Engineer: The target is the putative alkaline shock family protein YloU from Anaerolineaceae, or possibly one domain of it: MDEYADTKGKTTIDPGVLIKIAKLTALSVPGVSKMAPGIHSVDNLVKKNYAQGVRIEVENNTVYADLYLVLKNHVDLFKTGQTVQKKVSRAITEMVGMDVGKINVHIEDIDYSKEETA

The starting nanobody is: QVQLVESGGGLVQAGGSLRLSCAASGLTRIILAMAWFRRAPGKEREFVAAIEWSGGSTYYADSVKGRFTISRDHAKNTVSLQMNSLRPEDTAVYYCAAAVTVTGGPDDDADRYNYWGQGTRVTVSA

Folding the sequences together gives this model.
């Protein structure tokens, strides 16, 4: 495996890249409706490591993430959340070459929308 | 404030049955899963059974498969454990646990559970 940034990438990875990877990967999981809207606290506004329902911390080349999701109705919430954890962890490891410490999935709401026209 | 309250413990003869219940109150978060763990005298806490709240998938420790059944009641936020064919080895304090965040680890990992009850004692006599 080519270590994408192993010679240079220590602590220099833009948190915005990690946020985007986590967001897009989470949205690709069946059963995820959307990232949870809004900013839940002023602390998330002052830290550059939070956007679009994703909070990232990096320590010793290890990524810690909190994902805030809205899931679809009639899905297994726990299993869907576990799938999100696995896919996001894999994506960070393979695309960025960083270790993953913990990924917490917070299910903030369930989308009870009636059947969509699509 | 979240509270989990177990009930249904007691003394029962080997081969008998007992039903434990656990009611959750004060939850402002969506319940993802509920579980039962137990601690026998002189032993470490061990996983017994878990149920995923919305989908209803169940998980059991090998030592209780076929004898114990976990179930849930969405309306009451209650999880139950039907324990049949009880053995003296099932003697323990049984704890109810609830998860409201999906964290790392397998379903039987105690660290996945955010809230814990005080426990109810089950004694199985020979």
């Amino acid at each position: 495996m080519d270590e994408y940034a192993d010679t240079k990438g220590k602590t220099t990875i833009d948190p915005g890249v990690l946020i985007k990877i986590a967001k897009l990967t989470a949205l690709s999981v069946p059963g995820v409706s959307k990232m949870a809207p809004g900013i839940h606290s002023v602390d998330n506004l002052v830290k550059k490591n939070y956007a679009q329902g994703v909070r990232i911390e990096v320590e010793n080349n290890t990524v810690y993430a909190d994902l805030y999701l809205v899931l679809k109705n009639h899905v297994d919430l726990f299993k869907t959340g576990q799938t999100v954890q696995k896919k996001v962890s894999r994506a960070i490891t393979e695309m960025v070459g960083m270790d993953v410490g913990k990924i917490n999935v917070h299910i903030e709401d369930i989308d009870y929308s009636k059947e969509e026209t699509a | 404030q979240v509270q989990l309250v177990e009930s249904g413990g007691g003394l029962v003869q080997a081969g008998g049955s007992l039903r434990l219940s656990c009611a959750a109150s004060g939850l402002t978060r969506i319940i993802l899963a509920m579980a039962w763990f137990r601690r026998a005298p002189g032993k470490e806490r061990e996983f017994v059974a878990a149920i995923e709240w919305s989908g209803g998938s169940t998980y059991y420790a090998d030592s209780v498969k076929g004898r114990f059944t976990i179930s849930r009641d969405h309306a009451k936020n209650t999880v139950s454990l039907q324990m049949n064919s009880l053995r003296p080895e099932d003697t323990a304090v049984y704890y109810c646990a609830a998860a409201v965040t999906v964290t790392g680890g397998p379903d039987d990992d105690a660290d996945r559970y955010n809230y814990w009850g005080q426990g109810t004692r089950v004694t199985v006599s020979a």

Where do they meet?

Analyst: Both the structures and the outcomes here are computed, with no affinity measured. Numbering runs sequentially along each chain, without an antibody scheme. The site spans a target helix carrying L77, F78, K79, G81, Q82 and Q85, and a mostly extended stretch from I103 to I110. The binder's CDR1 and CDR3 reach both parts, while CDR2 sits near the start of the helix.

Engineer: What does G to S at position 104 of the binder do?

Analyst: This CDR3 glycine only grazes target Q85 and I103. Predicted affinity falls, so the starting design remains the parent. The candidate has no reliable pose, leaving the cause unclear.

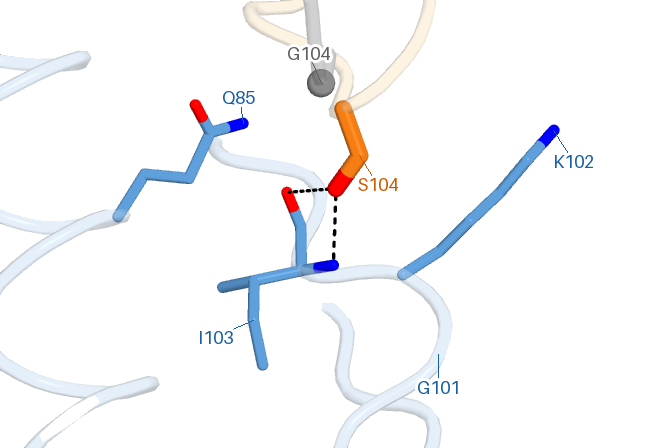
G to S at position 104, with the old residue gray, the new side chain orange, and target Q85, G101, K102 and I103 blue. These views use one predicted model apiece and draw its polar contacts as dashes; the description keeps to bonds found in a majority of the models.

Engineer: And G to N at position 104?

Analyst: It replaces the same lightly touching glycine. This candidate is expected to be a stronger binder and becomes the parent. The asparagine rests against target Q85 and hydrogen bonds to the backbone of target G101 and I103, so its amide probably reaches partners that serine cannot. Elsewhere, binder E52 gains a salt bridge to target K79, while binder L32 loses its helix contacts.

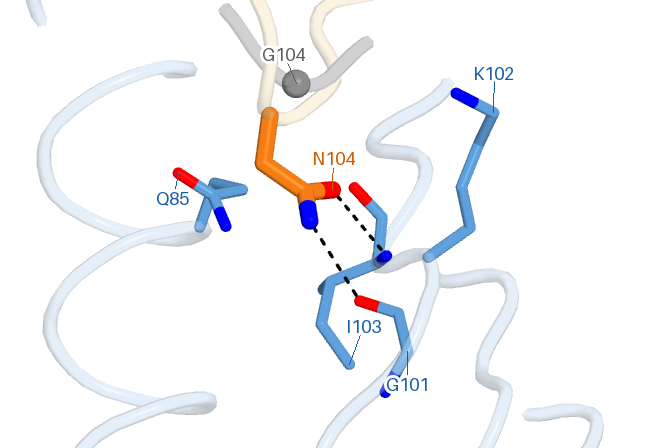
G to N at position 104, beside target Q85, G101, K102 and I103.

Engineer: What about Y to K at position 59?

Analyst: This CDR2 tyrosine brushes target K79. The candidate is far less likely to bind, by the model, and cannot be placed with confidence. Repulsion between the two lysines is a plausible cause.

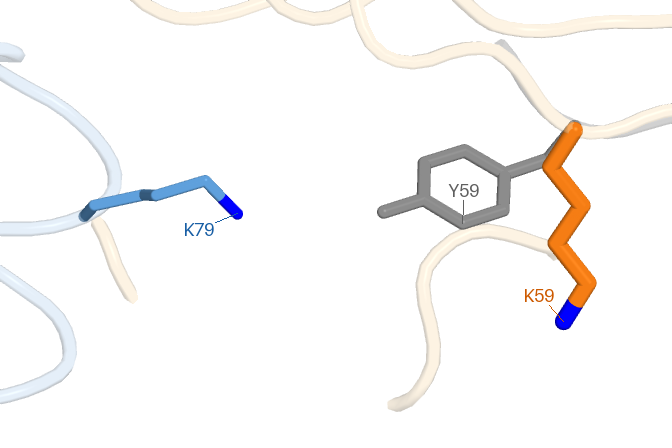
Y to K at position 59, near target K79.

Engineer: How does T to L at position 101 fare?

Analyst: The threonine, in CDR3, lies against target H106. Leucine underperforms in silico. It touches target N104 as well as H106, but the pose shifts, and CDR2 loses its salt bridge to target K79 and a hydrogen bond to target D76. Those losses may outweigh the local gain.

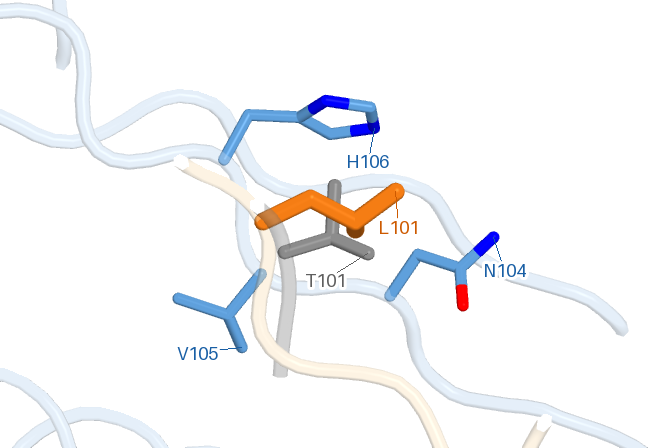
T to L at position 101, with target N104, V105 and H106.

Engineer: And V to I at position 102?

Analyst: This CDR3 valine nestles against target F78, G81 and Q82, and makes a backbone hydrogen bond with target V105. The candidate is a poorer predicted binder. Isoleucine keeps those contacts, but binder T103 and N104 lose some of theirs, suggesting that the extra carbon nudges the loop.

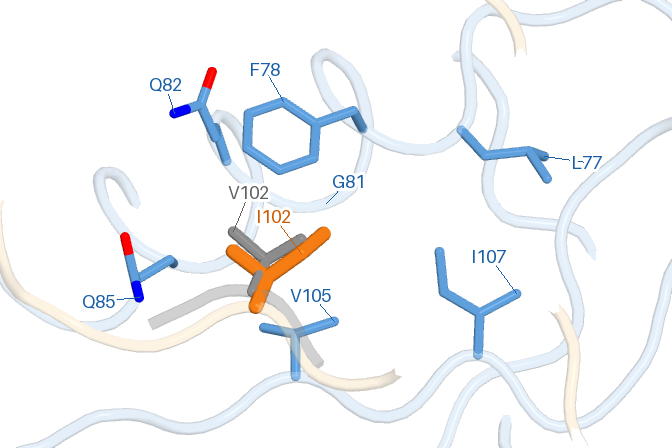
V to I at position 102, among target F78, G81, Q82 and V105.

Engineer: What happens with I to R at position 30?

Analyst: The isoleucine, in CDR1, contacts target D109 and I110. Predicted affinity falls sharply, and no dependable pose emerges. Despite the acidic neighbor, nonpolar packing may matter more here than an opposite charge.

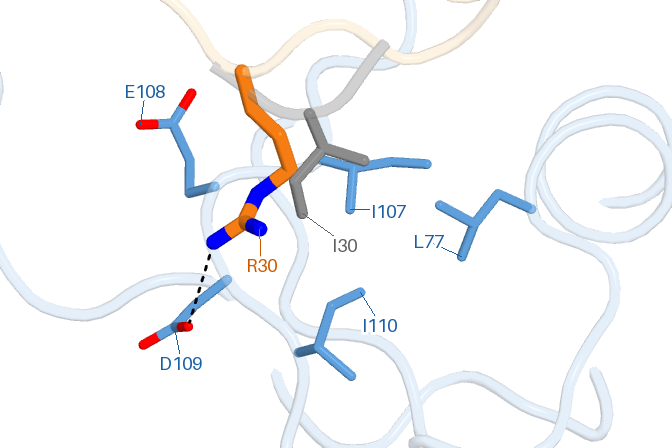
I to R at position 30, near target I107, E108, D109 and I110.

Engineer: How about N to Y at position 104?

Analyst: The binder's asparagine touches target Q85 and bonds to the backbone of target G101 and I103. Tyrosine gives a much poorer predicted binder with an uncertain pose. Its bulky ring presumably cannot reproduce the amide's hydrogen bonds.

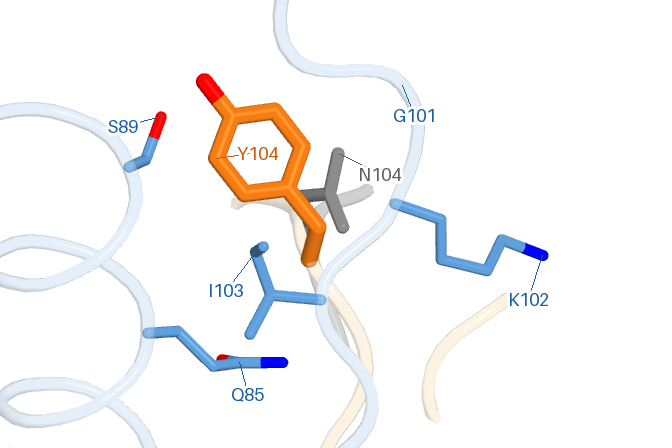
N to Y at position 104, with target Q85, S89, G101 and I103.

Engineer: What does R to K at position 29 do?

Analyst: This CDR1 arginine forms a salt bridge with target E108. Predicted affinity rises, and the edit is carried forward. Lysine has no lasting target contact, though binder L32 regains its contact with target L77. The contacts do not clearly explain the gain.

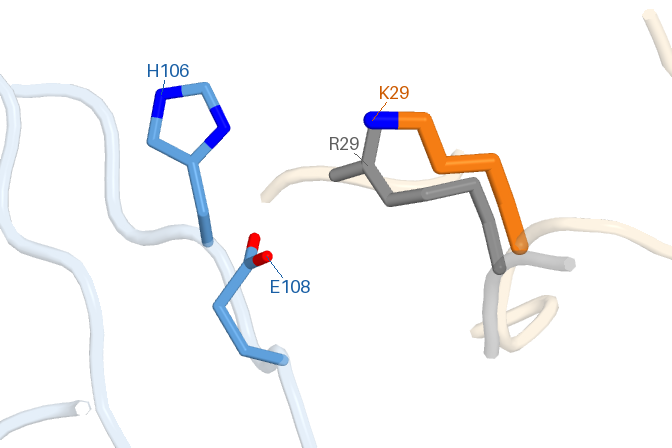
R to K at position 29, near target H106 and E108.

Engineer: And V to W at position 102?

Analyst: The valine still sits against target F78, G81 and Q82, paired with target V105. The candidate underperforms badly in silico and has no trustworthy pose. Tryptophan is probably too large for the space between helix and strand.

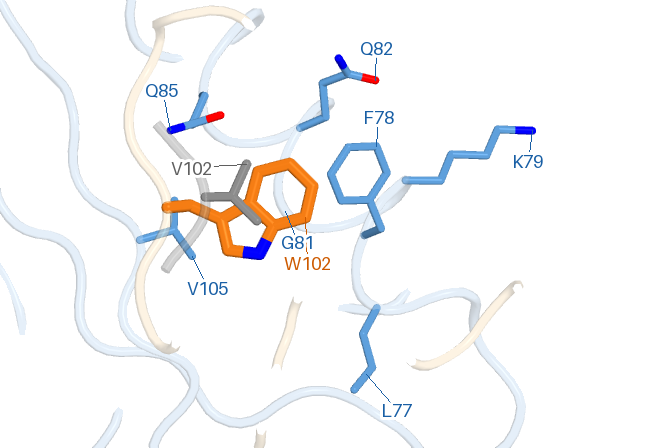
V to W at position 102, among target F78, G81, Q82 and V105.

Engineer: What about I to N at position 30?

Analyst: In this parent, the isoleucine touches target I107, D109 and I110. The candidate is expected to be a much weaker binder, and its placement is unresolved. Asparagine is similar in size but polar, which likely suits the two target isoleucines poorly.

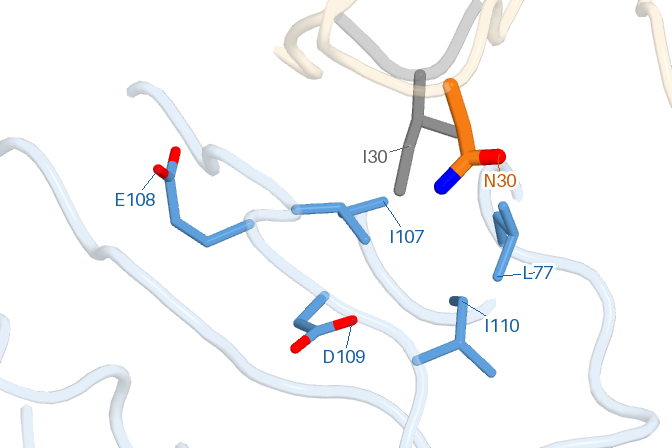
I to N at position 30, beside target I107, D109 and I110.

Engineer: And I to Y at position 30?

Analyst: The same contacts with target I107, D109 and I110 are involved. Predicted affinity falls steeply, again without a reliable pose. Shape seems to matter too, since a large, flat ring does not substitute for the branched chain.

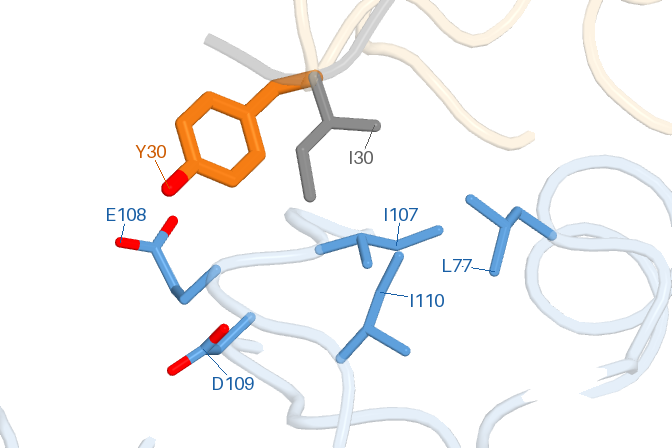
I to Y at position 30, laid onto the parent's pose, with target I107, D109 and I110.

Engineer: How does V to F at position 102 compare?

Analyst: It replaces the valine lying against target F78, G81 and Q82. By the model, this candidate is much less likely to bind. No convincing pose is found, and crowding is again the likely reason.

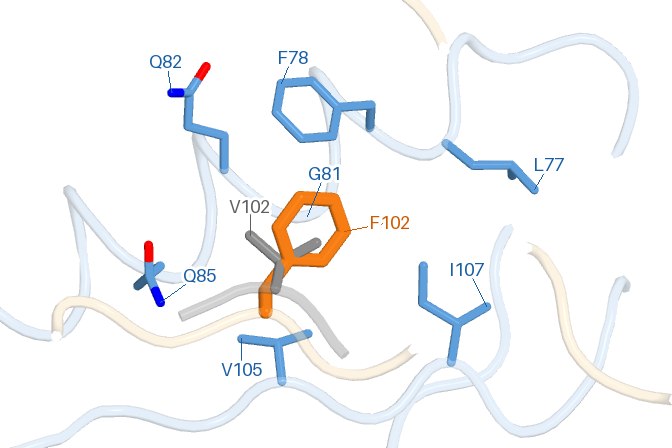
V to F at position 102, among target F78, G81, Q82 and V105.

Engineer: What happens with A to L at position 33?

Analyst: This CDR1 alanine touches target F78. The candidate outperforms the parent in silico and takes its place. Leucine contacts the same ring and may bury more of it, although binder T103 loses a hydrogen bond and some packing on the target strand.

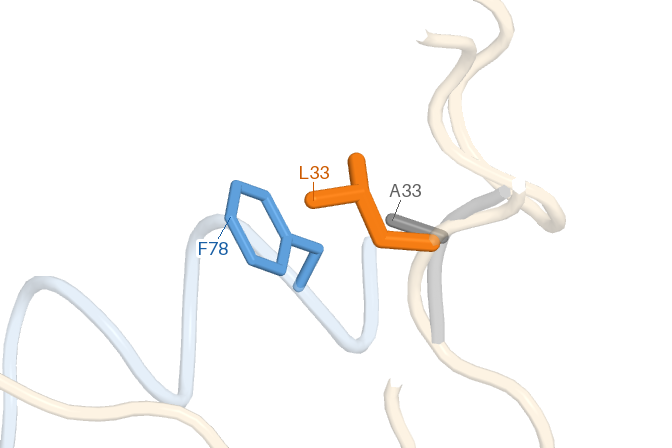
A to L at position 33, beside target F78.

Engineer: And T to V at position 101?

Analyst: The threonine rests on target H106. Predicted affinity is essentially unchanged, so the parent stays. Valine touches target N104 and H106, while binder N104 loses contact with target Q85. Given the leucine result, compact shape may count for more here than the hydroxyl.

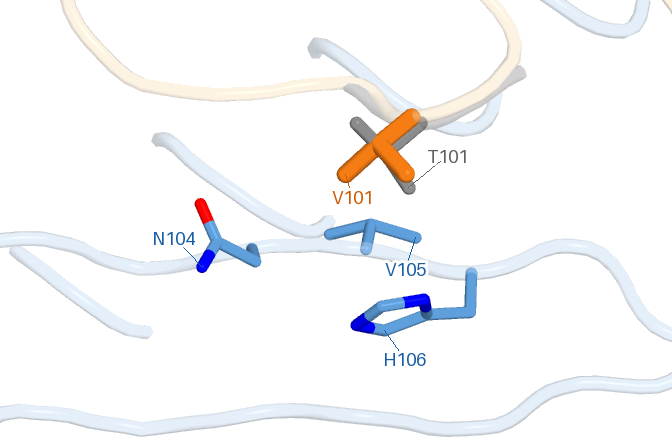
T to V at position 101, with target N104, V105 and H106.

Engineer: What about L to F at position 32?

Analyst: This CDR1 leucine contacts target I107. The candidate is a far poorer predicted binder. Phenylalanine adds contacts with target L77 and F78, but binder I30 loses target D109, and binder E52 loses its salt bridge to target K79. The ring may displace its neighbors, though these mixed changes hardly explain so large a drop.

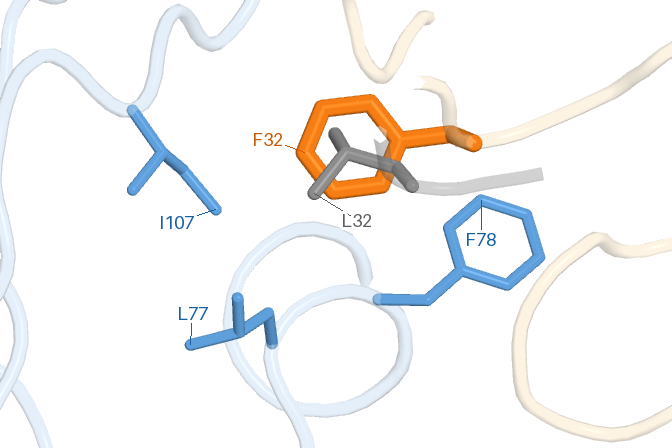
L to F at position 32, near target L77, F78 and I107.

Engineer: And T to F at position 103?

Analyst: This CDR3 threonine hydrogen bonds to target N104. The candidate is expected to be a weaker binder. Phenylalanine lies against that residue instead, and its backbone bonds to target Q85, while binder N104 loses its bond to target G101. The new contacts apparently do not repay the lost hydrogen bonds.

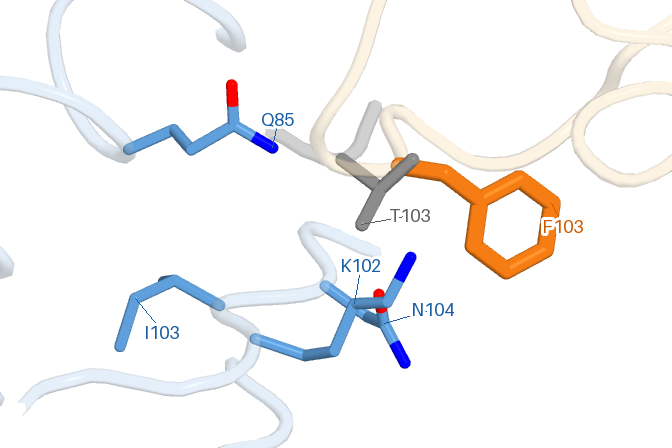
T to F at position 103, with target Q85, K102, I103 and N104.

Engineer: Which candidate ranks highest overall?

Analyst: The one combining G to N at position 104, R to K at position 29 and A to L at position 33. It is a far better predicted binder than the start, with a confidently modelled interface.

Its sequence is: QVQLVESGGGLVQAGGSLRLSCAASGLTKIILLMAWFRRAPGKEREFVAAIEWSGGSTYYADSVKGRFTISRDHAKNTVSLQMNSLRPEDTAVYYCAAAVTVTNGPDDDADRYNYWGQGTRVTVSA

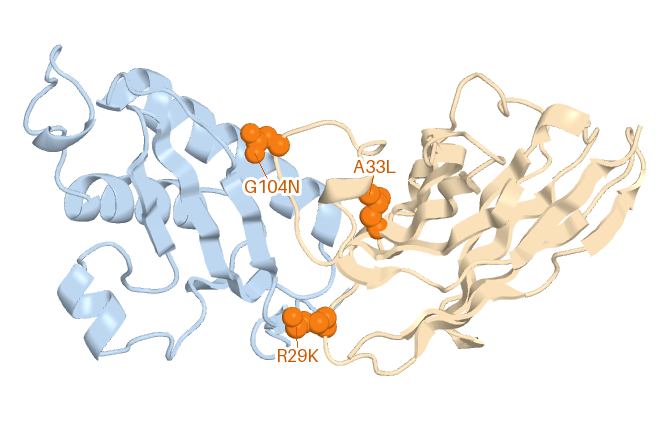
The whole final complex, with the target pale blue, the binder pale orange and the side chains that differ from the start as orange spheres.

Engineer: So what does this target want from a binder?

Analyst: The predictions favor aliphatic side chains in CDR1: isoleucine at 30 against target I107, D109 and I110, leucine at 32 against target I107, and leucine at 33 on target F78. Lysine is preferred to arginine at 29, for unclear reasons. In CDR2, the best candidate keeps Y59 and pairs E52 with target K79, though no edit isolates that salt bridge.

In CDR3, they favor compact residues along the target strand: threonine or valine at 101, valine at 102, threonine at 103, and asparagine at 104 to hydrogen bond with the target backbone. They disfavor arginine or asparagine at binder position 30, lysine at 59, larger side chains at 101 and 102, and the aromatic rings tried at 30, 32, 102, 103 and 104. Extra contacts at one position do not ensure higher predicted affinity when others are lost nearby.